A leucine on one of the target's helices lies against several nanobody side chains at once, with its backbone in reach of a hydrogen bond. The target is UPF0122 protein BN85306380 from Mycoplasmatota, possibly just one domain of it. All structures and binding effects here come from computation, not experiment.

Target: MDTLEKNQRLNALYSIYQDLLTEKQRLYFNAYYLDDYSLQEVATLFQVSRNAVFDQLKKTEEHLVKFEDVLKLNEQKEKRKAYLTSYFETKDTDYLIKLKEMDEI

Starting nanobody: QVQLQESGGGLVQPGGSLRLSCAASGSISSILLMGWYRQPPGKQREWVATINSGGKIIYADSVKGRFAISRDNAKNTVYLQMNDLKPEDTAVYYCNAMSGRAKSWGQGTQVTVSS

A model of the two together, with the target as the first chain:
Amino acid sequence: MDTLEKNQRLNALYSIYQDLLTEKQRLYFNAYYLDDYSLQEVATLFQVSRNAVFDQLKKTEEHLVKFEDVLKLNEQKEKRKAYLTSYFETKDTDYLIKLKEMDEI
Amino acid sequence: QVQLQESGGGLVQPGGSLRLSCAASGSISSILLMGWYRQPPGKQREWVATINSGGKIIYADSVKGRFAISRDNAKNTVYLQMNDLKPEDTAVYYCNAMSGRAKSWGQGTQVTVSS
């Protein structure tokens, strides 16, 4: 996974799971990934070391990945989107059945 | 629109237990996650525990091993069993539901842990 794809995935996970993070984790993530500050610029902004910023961002990334590994909401979102797109392209109602089955166990 | 009603809060001594309930009504068939959050006095709301529609669970580190989230699908109710309560668990506890892109919050129930 290249750096652009990794960042896009992390941003998608963040949009779903940010409420499960601490306020500090959200502030650092916003500054680095959304506002494009460097690690050093984030460190200066929050008056901490560059290593402290790096460590907090790595923990936050690990939390987001773990949340998705357990909860699967991004995976389910992408599946629903793919099934819906396929239905509109083909009019094959099997895709609607697959969408319905995703919401039933 | 999902509507949430919390109950079960109260005053308890340190080391005690409480069980919170959150009953969901309205458009409940699309709920993907339900969870508990808390707002301690003078602090921001923080996440406590989450359960998805398939029954998978994750906890905040501060409550792991002491709190248990569960779901009764027949009653559309999520519970939070809180054991070994500490003064730092004092907060207003909120239930949350996520359905697609929308989030719904309950009104909250007060939990006070004090001798």

Numbering is sequential along each chain, with no antibody scheme. The leucine is target L71, part of a hydrophobic patch with L20, F67, V70 and L73. The binder covers this patch with CDR1, CDR2 and framework W47, while its Y37 rests on target D19 and its Q44 hydrogen-bonds to target E23.

Substitutions are always in the binder. Each mutant is built on and compared with the reference, the best design so far, which is initially the starting nanobody.

## Positions 52, 53 and 103

Binder N52 (CDR2) lies against target L71 and hydrogen-bonds to its backbone, S53 grazes target I105, and K103 (CDR3) forms a salt bridge with target D19. What follows from N to D at position 52, S to G at 53 and K to W at 103?

Prediction: The mutant strongly destabilizes the complex and has no reliable pose. Aspartate lacks asparagine's hydrogen-bond donor and tryptophan cannot form a salt bridge, so either loss could matter.

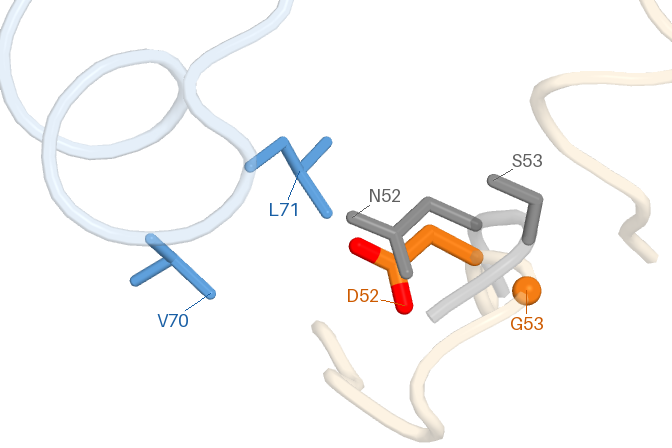
N to D at 52 and S to G at 53 near target V70 and L71, with old side chains gray, new ones orange and target residues blue. Each close-up shows one of several predicted models, with close polar atoms joined by dashes; the text follows the consensus of the predictions, so the two can differ.

## Position 58

Binder I58 (CDR2) nestles against target K66, F67, V70 and L71. How does I to H at position 58 fare?

Prediction: Stability falls sharply, and the binder's placement becomes uncertain. A flat, polar ring probably fits this largely hydrophobic spot poorly.

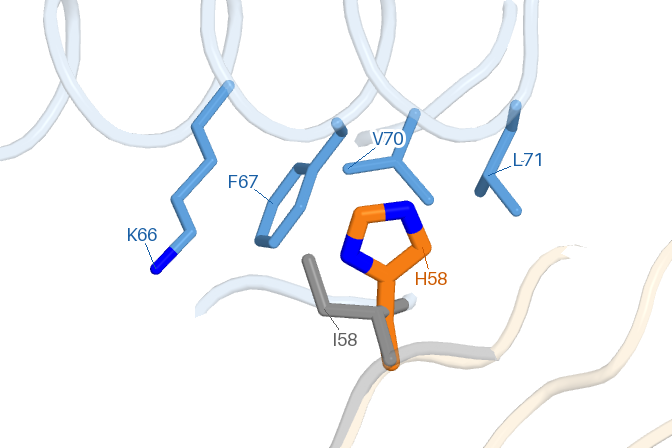
I to H at 58, with target K66, F67, V70 and L71.

## Positions 50, 54 and 98

In CDR2, binder T50 contacts target L71 and G54 brushes I105, while M98 in CDR3 skims I16 and L73. What comes of T to F at position 50, G to Y at 54 and M to Y at 98?

Prediction: The complex is greatly destabilized, with no dependable binding mode. The added rings may crowd the interface, though none can be singled out.

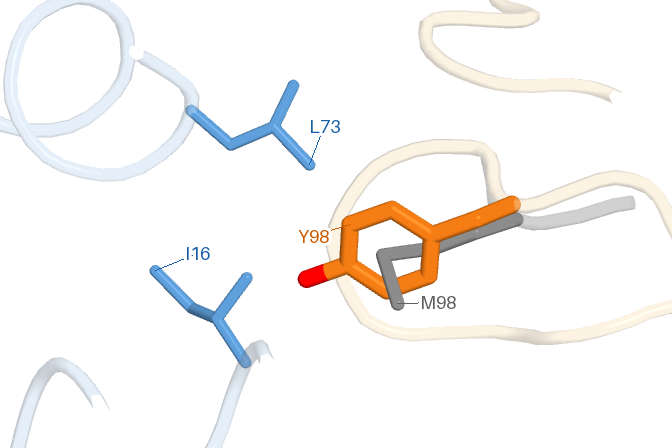
M to Y at 98, with target I16 and L73.

## Position 53

Binder S53 only grazes target I105. What does S to G at position 53 do alone?

Prediction: Stability is essentially unchanged, and the reference stays. Glycine keeps the faint contact, so the hydroxyl seems dispensable. This points to position 52 or 103 as the trouble in the first mutant.

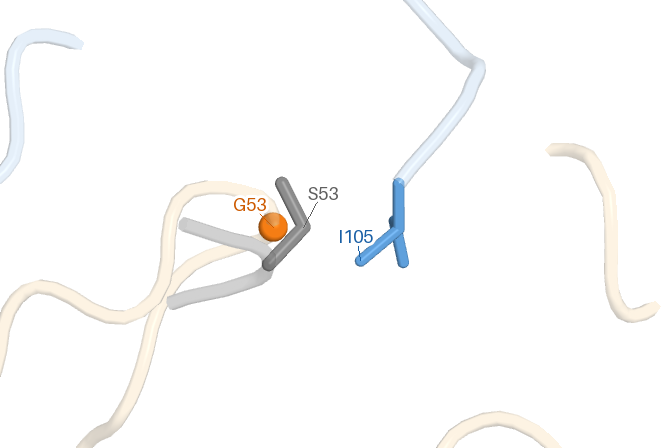
S to G at 53, with target I105.

## Position 33

Binder L33 (CDR1) sits against target L71 and L73. What is the effect of L to F at position 33?

Prediction: It severely destabilizes the complex, leaving no trustworthy pose. Both side chains are hydrophobic, so the ring's size and shape are the likely problem.

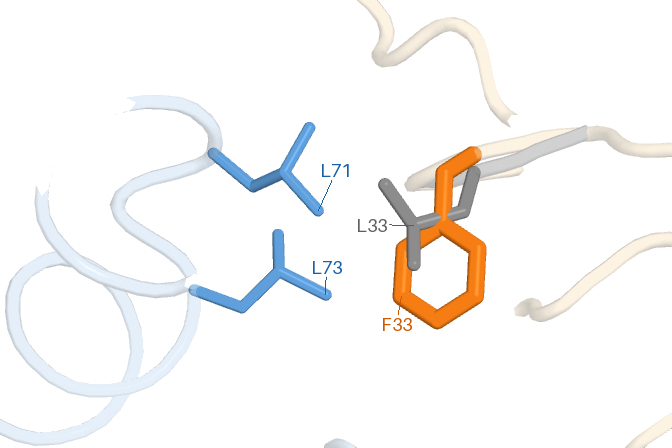
L to F at 33, with target L71 and L73.

## Positions 50 and 98

Binder T50 rests on target L71, and M98 lightly touches I16 and L73. What about T to L at position 50 with M to V at 98?

Prediction: A large loss of stability follows, and the pose is unresolved. Both mutants that enlarge position 50 fare badly, suggesting limited room, but both also alter 98.

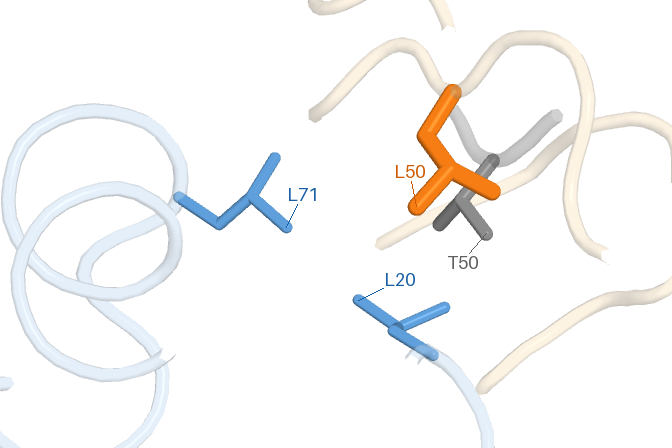
T to L at 50, with target L20 and L71.

## Position 53 again

Binder S53 lies at the edge of the site, just reaching target I105. What does S to R at position 53 bring?

Prediction: It stabilizes the complex, and this mutant becomes the reference. The long, positive side chain forms a salt bridge with target D103, which apparently outweighs the like charge of nearby target R80.

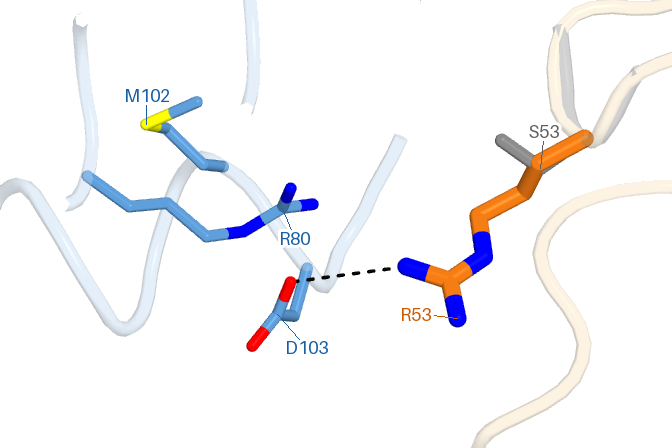
S to R at 53, with target R80, M102 and D103.

## Positions 98 and 100

In CDR3, binder M98 skims target I16 and L73, and G100 has no lasting contact. How does the complex respond to M to R at position 98 and G to R at 100?

Prediction: The pair stabilizes it, and both substitutions enter the reference. R98 lies along target I16 and hydrogen-bonds to its backbone. R100 forms a salt bridge with target D103 and leans on R80 despite their shared charge. Either arginine, or both, could supply the gain.

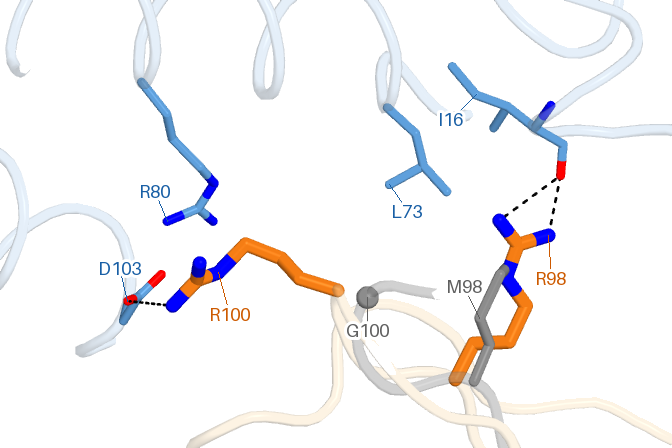
M to R at 98 and G to R at 100, with target I16, L73, R80 and D103.

## Positions 52 and 56

Binder N52 hydrogen-bonds to the backbone of target L71, and K56 (CDR2) lies over V70. What results from N to L at position 52 and K to S at 56?

Prediction: The complex is much less stable, and no clear pose emerges. Leucine's side chain cannot make that hydrogen bond, a plausible cause, though the shorter serine may contribute.

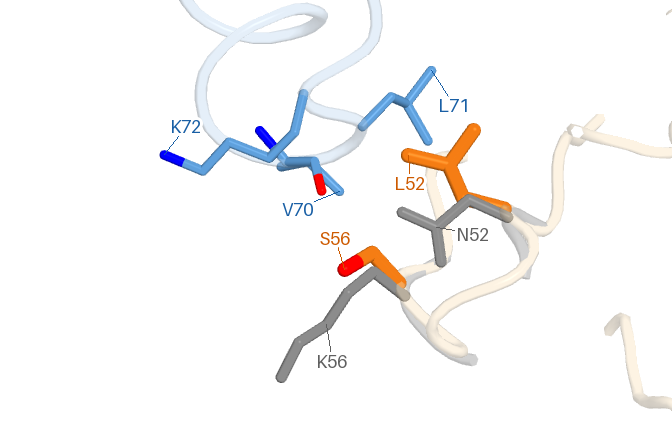
N to L at 52 and K to S at 56, with target V70, L71 and K72.

## Positions 31, 33 and 56

Binder I31 (CDR1) makes no consistent contact, L33 meets target L71 and L73, and K56 meets V70. What happens with I to G at position 31, L to I at 33 and K to I at 56?

Prediction: Together they greatly destabilize the complex, and the binder cannot be placed with confidence. Isoleucine branches closer to the backbone than leucine and may fit 33 poorly, while glycine could loosen CDR1.

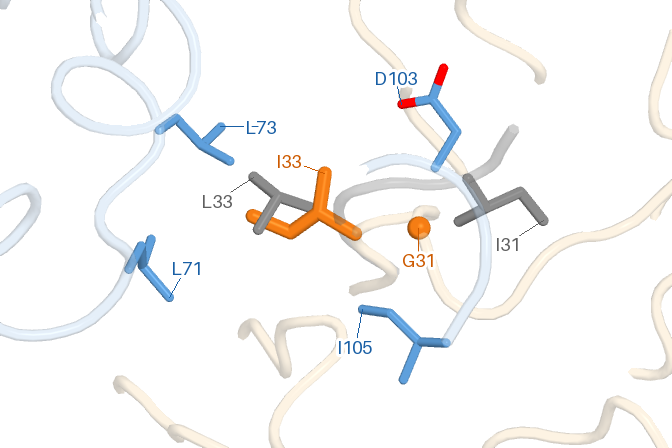
L to I at 33 and I to G at 31, with target L71, L73, D103 and I105.

## Positions 29, 33 and 103

Binder S29 (CDR1) brushes target D103, L33 contacts L71 and L73, and binder K103 pairs with target D19. Where do S to N at position 29, L to M at 33 and K to H at 103 lead?

Prediction: They destabilize the complex. N29 still brushes target D103, M33 keeps L73 but loses L71, and the mostly neutral H103 only grazes D19. The lost packing and salt bridge probably outweigh the return of binder Q44's hydrogen bond to target E23, which this reference lacks.

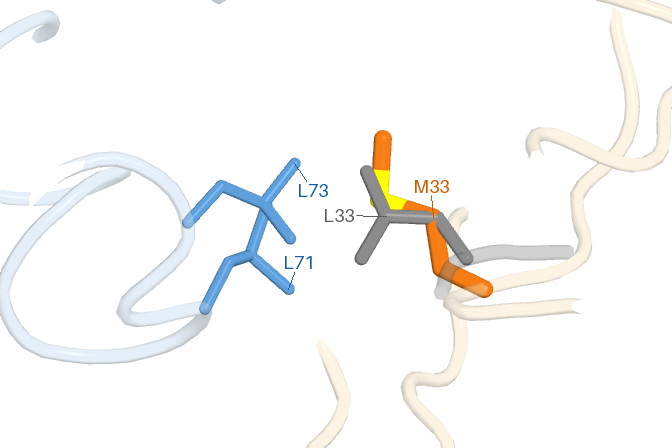
L to M at 33, with target L71 and L73.

## Position 56

Binder K56 rests on target V70. What does K to N at position 56 do?

Prediction: The effect on stability is negligible, so the reference keeps lysine. Asparagine also rests on V70, suggesting that this contact needs no positive charge.

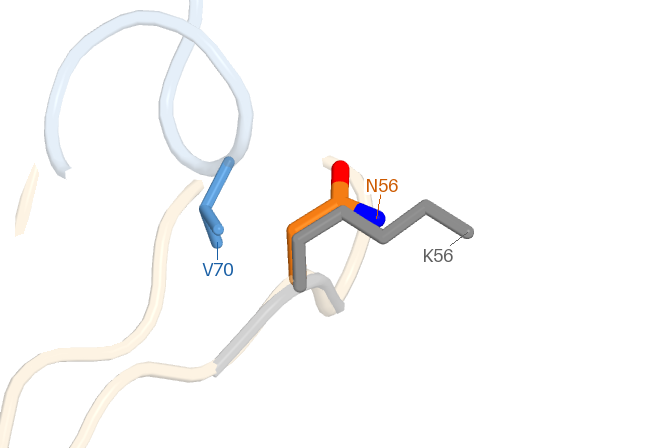
K to N at 56, with target V70.

## Positions 33, 56 and 100

Binder L33 contacts target L71 and L73, K56 contacts V70, and R100 leans on R80 while pairing with D103. What follows from L to I at position 33, K to W at 56 and R to Q at 100?

Prediction: The mutant strongly destabilizes the complex. I33 loses target L71, and W56 only skims V70 and L71. Q100 hydrogen-bonds to target R80 but gives up the salt bridge, and binder R98 no longer packs against I16. These losses probably add up.

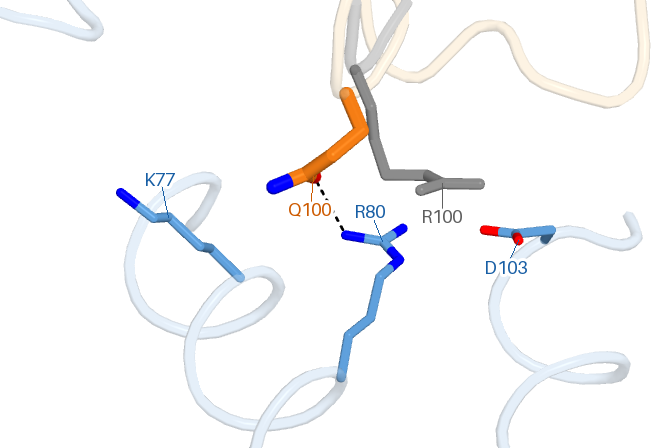
R to Q at 100, with target K77, R80 and D103.

## Positions 30, 54 and 58

Binder S30 (CDR1) and G54 have no persistent contacts in this reference, while I58 meets target K66, F67, V70 and L71. How do S to G at position 30, G to Q at 54 and I to V at 58 fare?

Prediction: The complex is stabilized, and all three carry forward into the new reference. V58 lets go of target K66 but keeps its hydrophobic partners, G30 brushes D103, and Q54 brushes Q76. Binder Q44 regains its hydrogen bond to target E23, while T50 loses contact with L71. These small shifts do not clearly explain the gain.

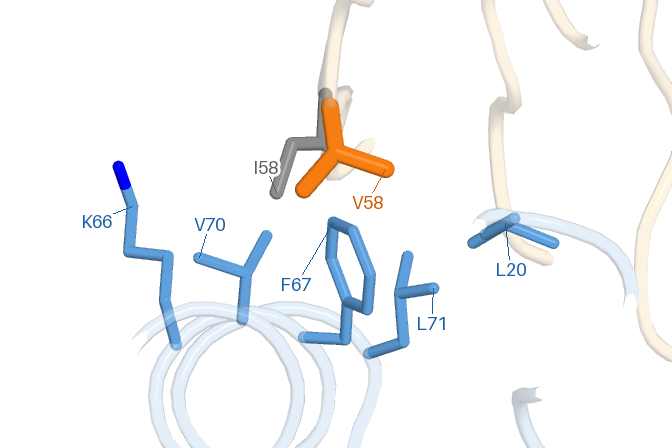
I to V at 58, with target L20, K66, F67, V70 and L71.

## Positions 58 and 98

Binder V58 sits on target F67, V70 and L71, and R98 lies along I16, bonded to its backbone. What comes of V to Y at position 58 and R to N at 98?

Prediction: Stability drops steeply, with no well-defined pose. Tyrosine, like histidine earlier, may be the wrong shape for 58, and asparagine may be too short to reach I16.

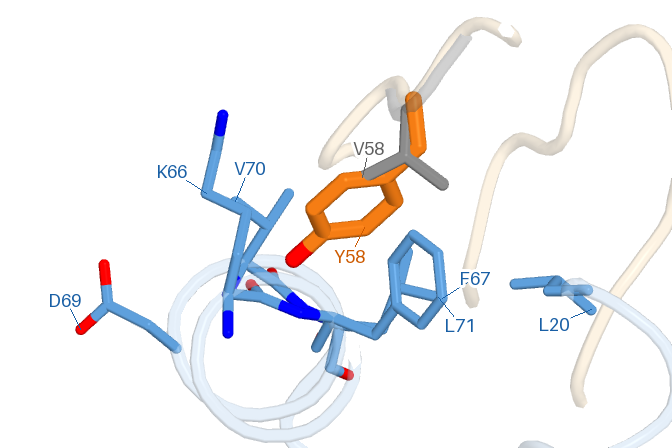
V to Y at 58, with target F67, V70, L71 and their neighbors.

## Positions 29, 33 and 52

Binder S29 grazes target D103 and I105, L33 contacts L71 and L73, and N52 meets both the side chain and backbone of L71. What about S to E at position 29, L to R at 33 and N to R at 52?

Prediction: This combination heavily destabilizes the complex and yields no credible pose. Burying long, charged side chains against the target's leucines is probably costly, and glutamate may repel target D103.

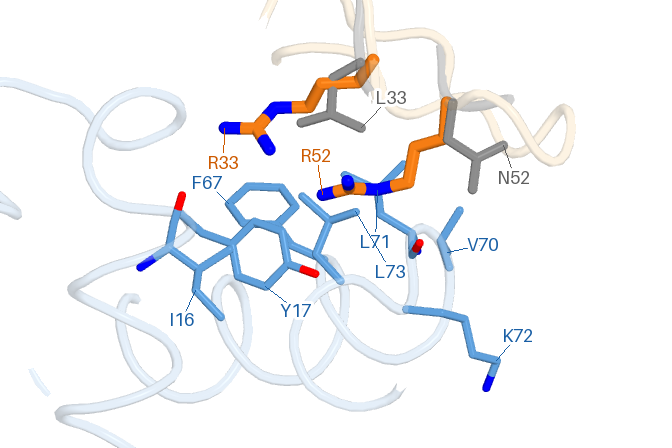
N to R at 52 and L to R at 33, with target V70, L71, K72, L73 and their neighbors.

## Positions 33 and 98

Binder L33 lies against target L71 and L73, and R98 holds I16 through packing and a backbone hydrogen bond. What is the effect of L to F at position 33 with R to M at 98?

Prediction: The complex is far less stable. F33 touches only target L73, and M98 has no lasting contact. Binder L32 slips off L73 and R100 off R80, although Q54 gains a hydrogen bond to target Q76. As in the isoleucine and methionine mutants with a defined pose, position 33 loses L71, suggesting that leucine's shape matters.

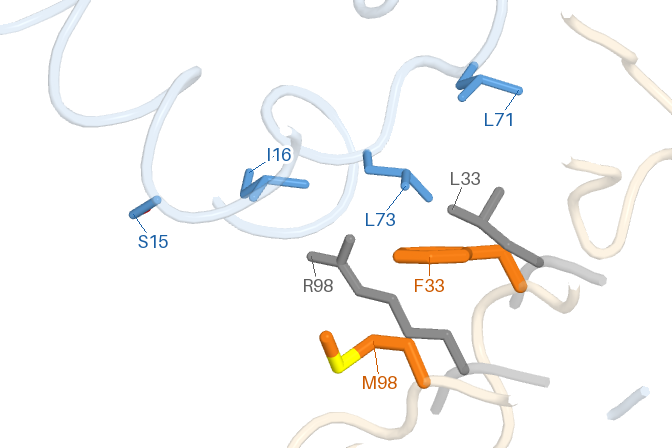
L to F at 33 and R to M at 98, with target S15, I16, L71 and L73.

## Positions 56 and 98

Binder K56 rests on target V70, and R98 lies against I16 and bonds to its backbone. What results from K to W at position 56 and R to V at 98?

Prediction: The pair destabilizes the complex. W56 keeps target V70 and adds K72, but V98 makes no consistent contact. Losing the hold on I16 is the likelier cause, though neither substitution is tested alone.

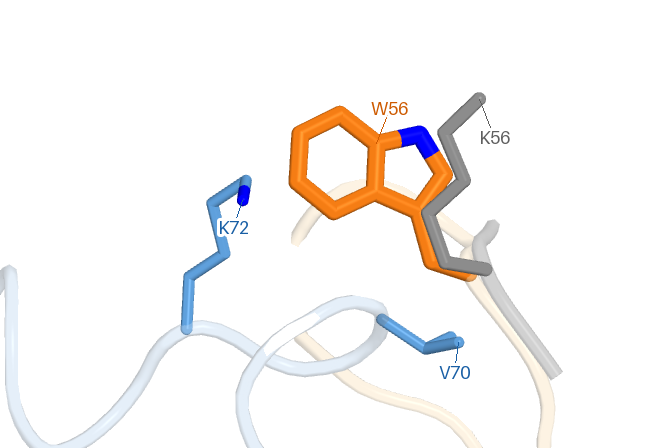
K to W at 56, with target V70 and K72.

## What the target wants

The best design carries S to G at position 30, S to R at 53, G to Q at 54, I to V at 58, M to R at 98 and G to R at 100. It is predicted to form a far more stable complex than the starting nanobody, with a confidently modelled interface.

Final nanobody: QVQLQESGGGLVQPGGSLRLSCAASGSISGILLMGWYRQPPGKQREWVATINRQGKIVYADSVKGRFAISRDNAKNTVYLQMNDLKPEDTAVYYCNARSRRAKSWGQGTQVTVSS

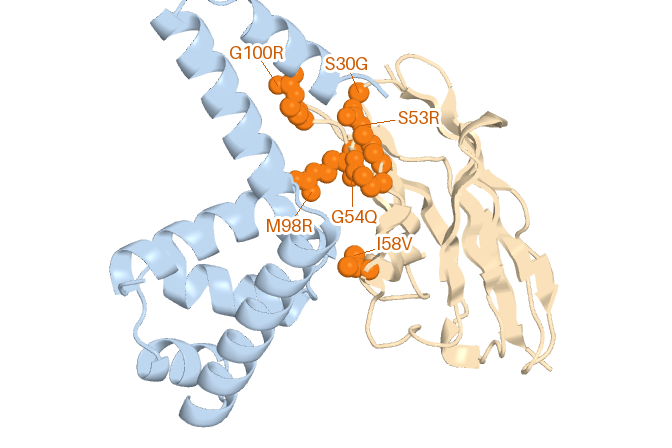
The final complex, with the target pale blue, the binder pale orange and side chains that differ from the start as orange spheres.

At the hydrophobic patch around target L71, the predictions favor a close fit: leucine at binder 33, valine or isoleucine at 58, and asparagine at 52 to hydrogen-bond to the L71 backbone. Binder W47 on target L20 and F67, Y37 on D19, Q44 on E23 and L32 on L73 complete the surface, though none is varied here.

Around the rim, they favor long, positive side chains. Binder K103 pairs with target D19, R100 pairs with target D103, and R98 reaches the I16 backbone. R53, the only substitution shown to help on its own, ends up against target D103, hydrogen-bonded to the backbone there and at M102. Position 56 accepts lysine or asparagine about equally.

The predictions argue against rings at 33 and 58. More tentatively, since the evidence comes from combined substitutions, they also disfavor other replacements for L33, larger residues at 50, and giving up N52, R98, R100 or K103.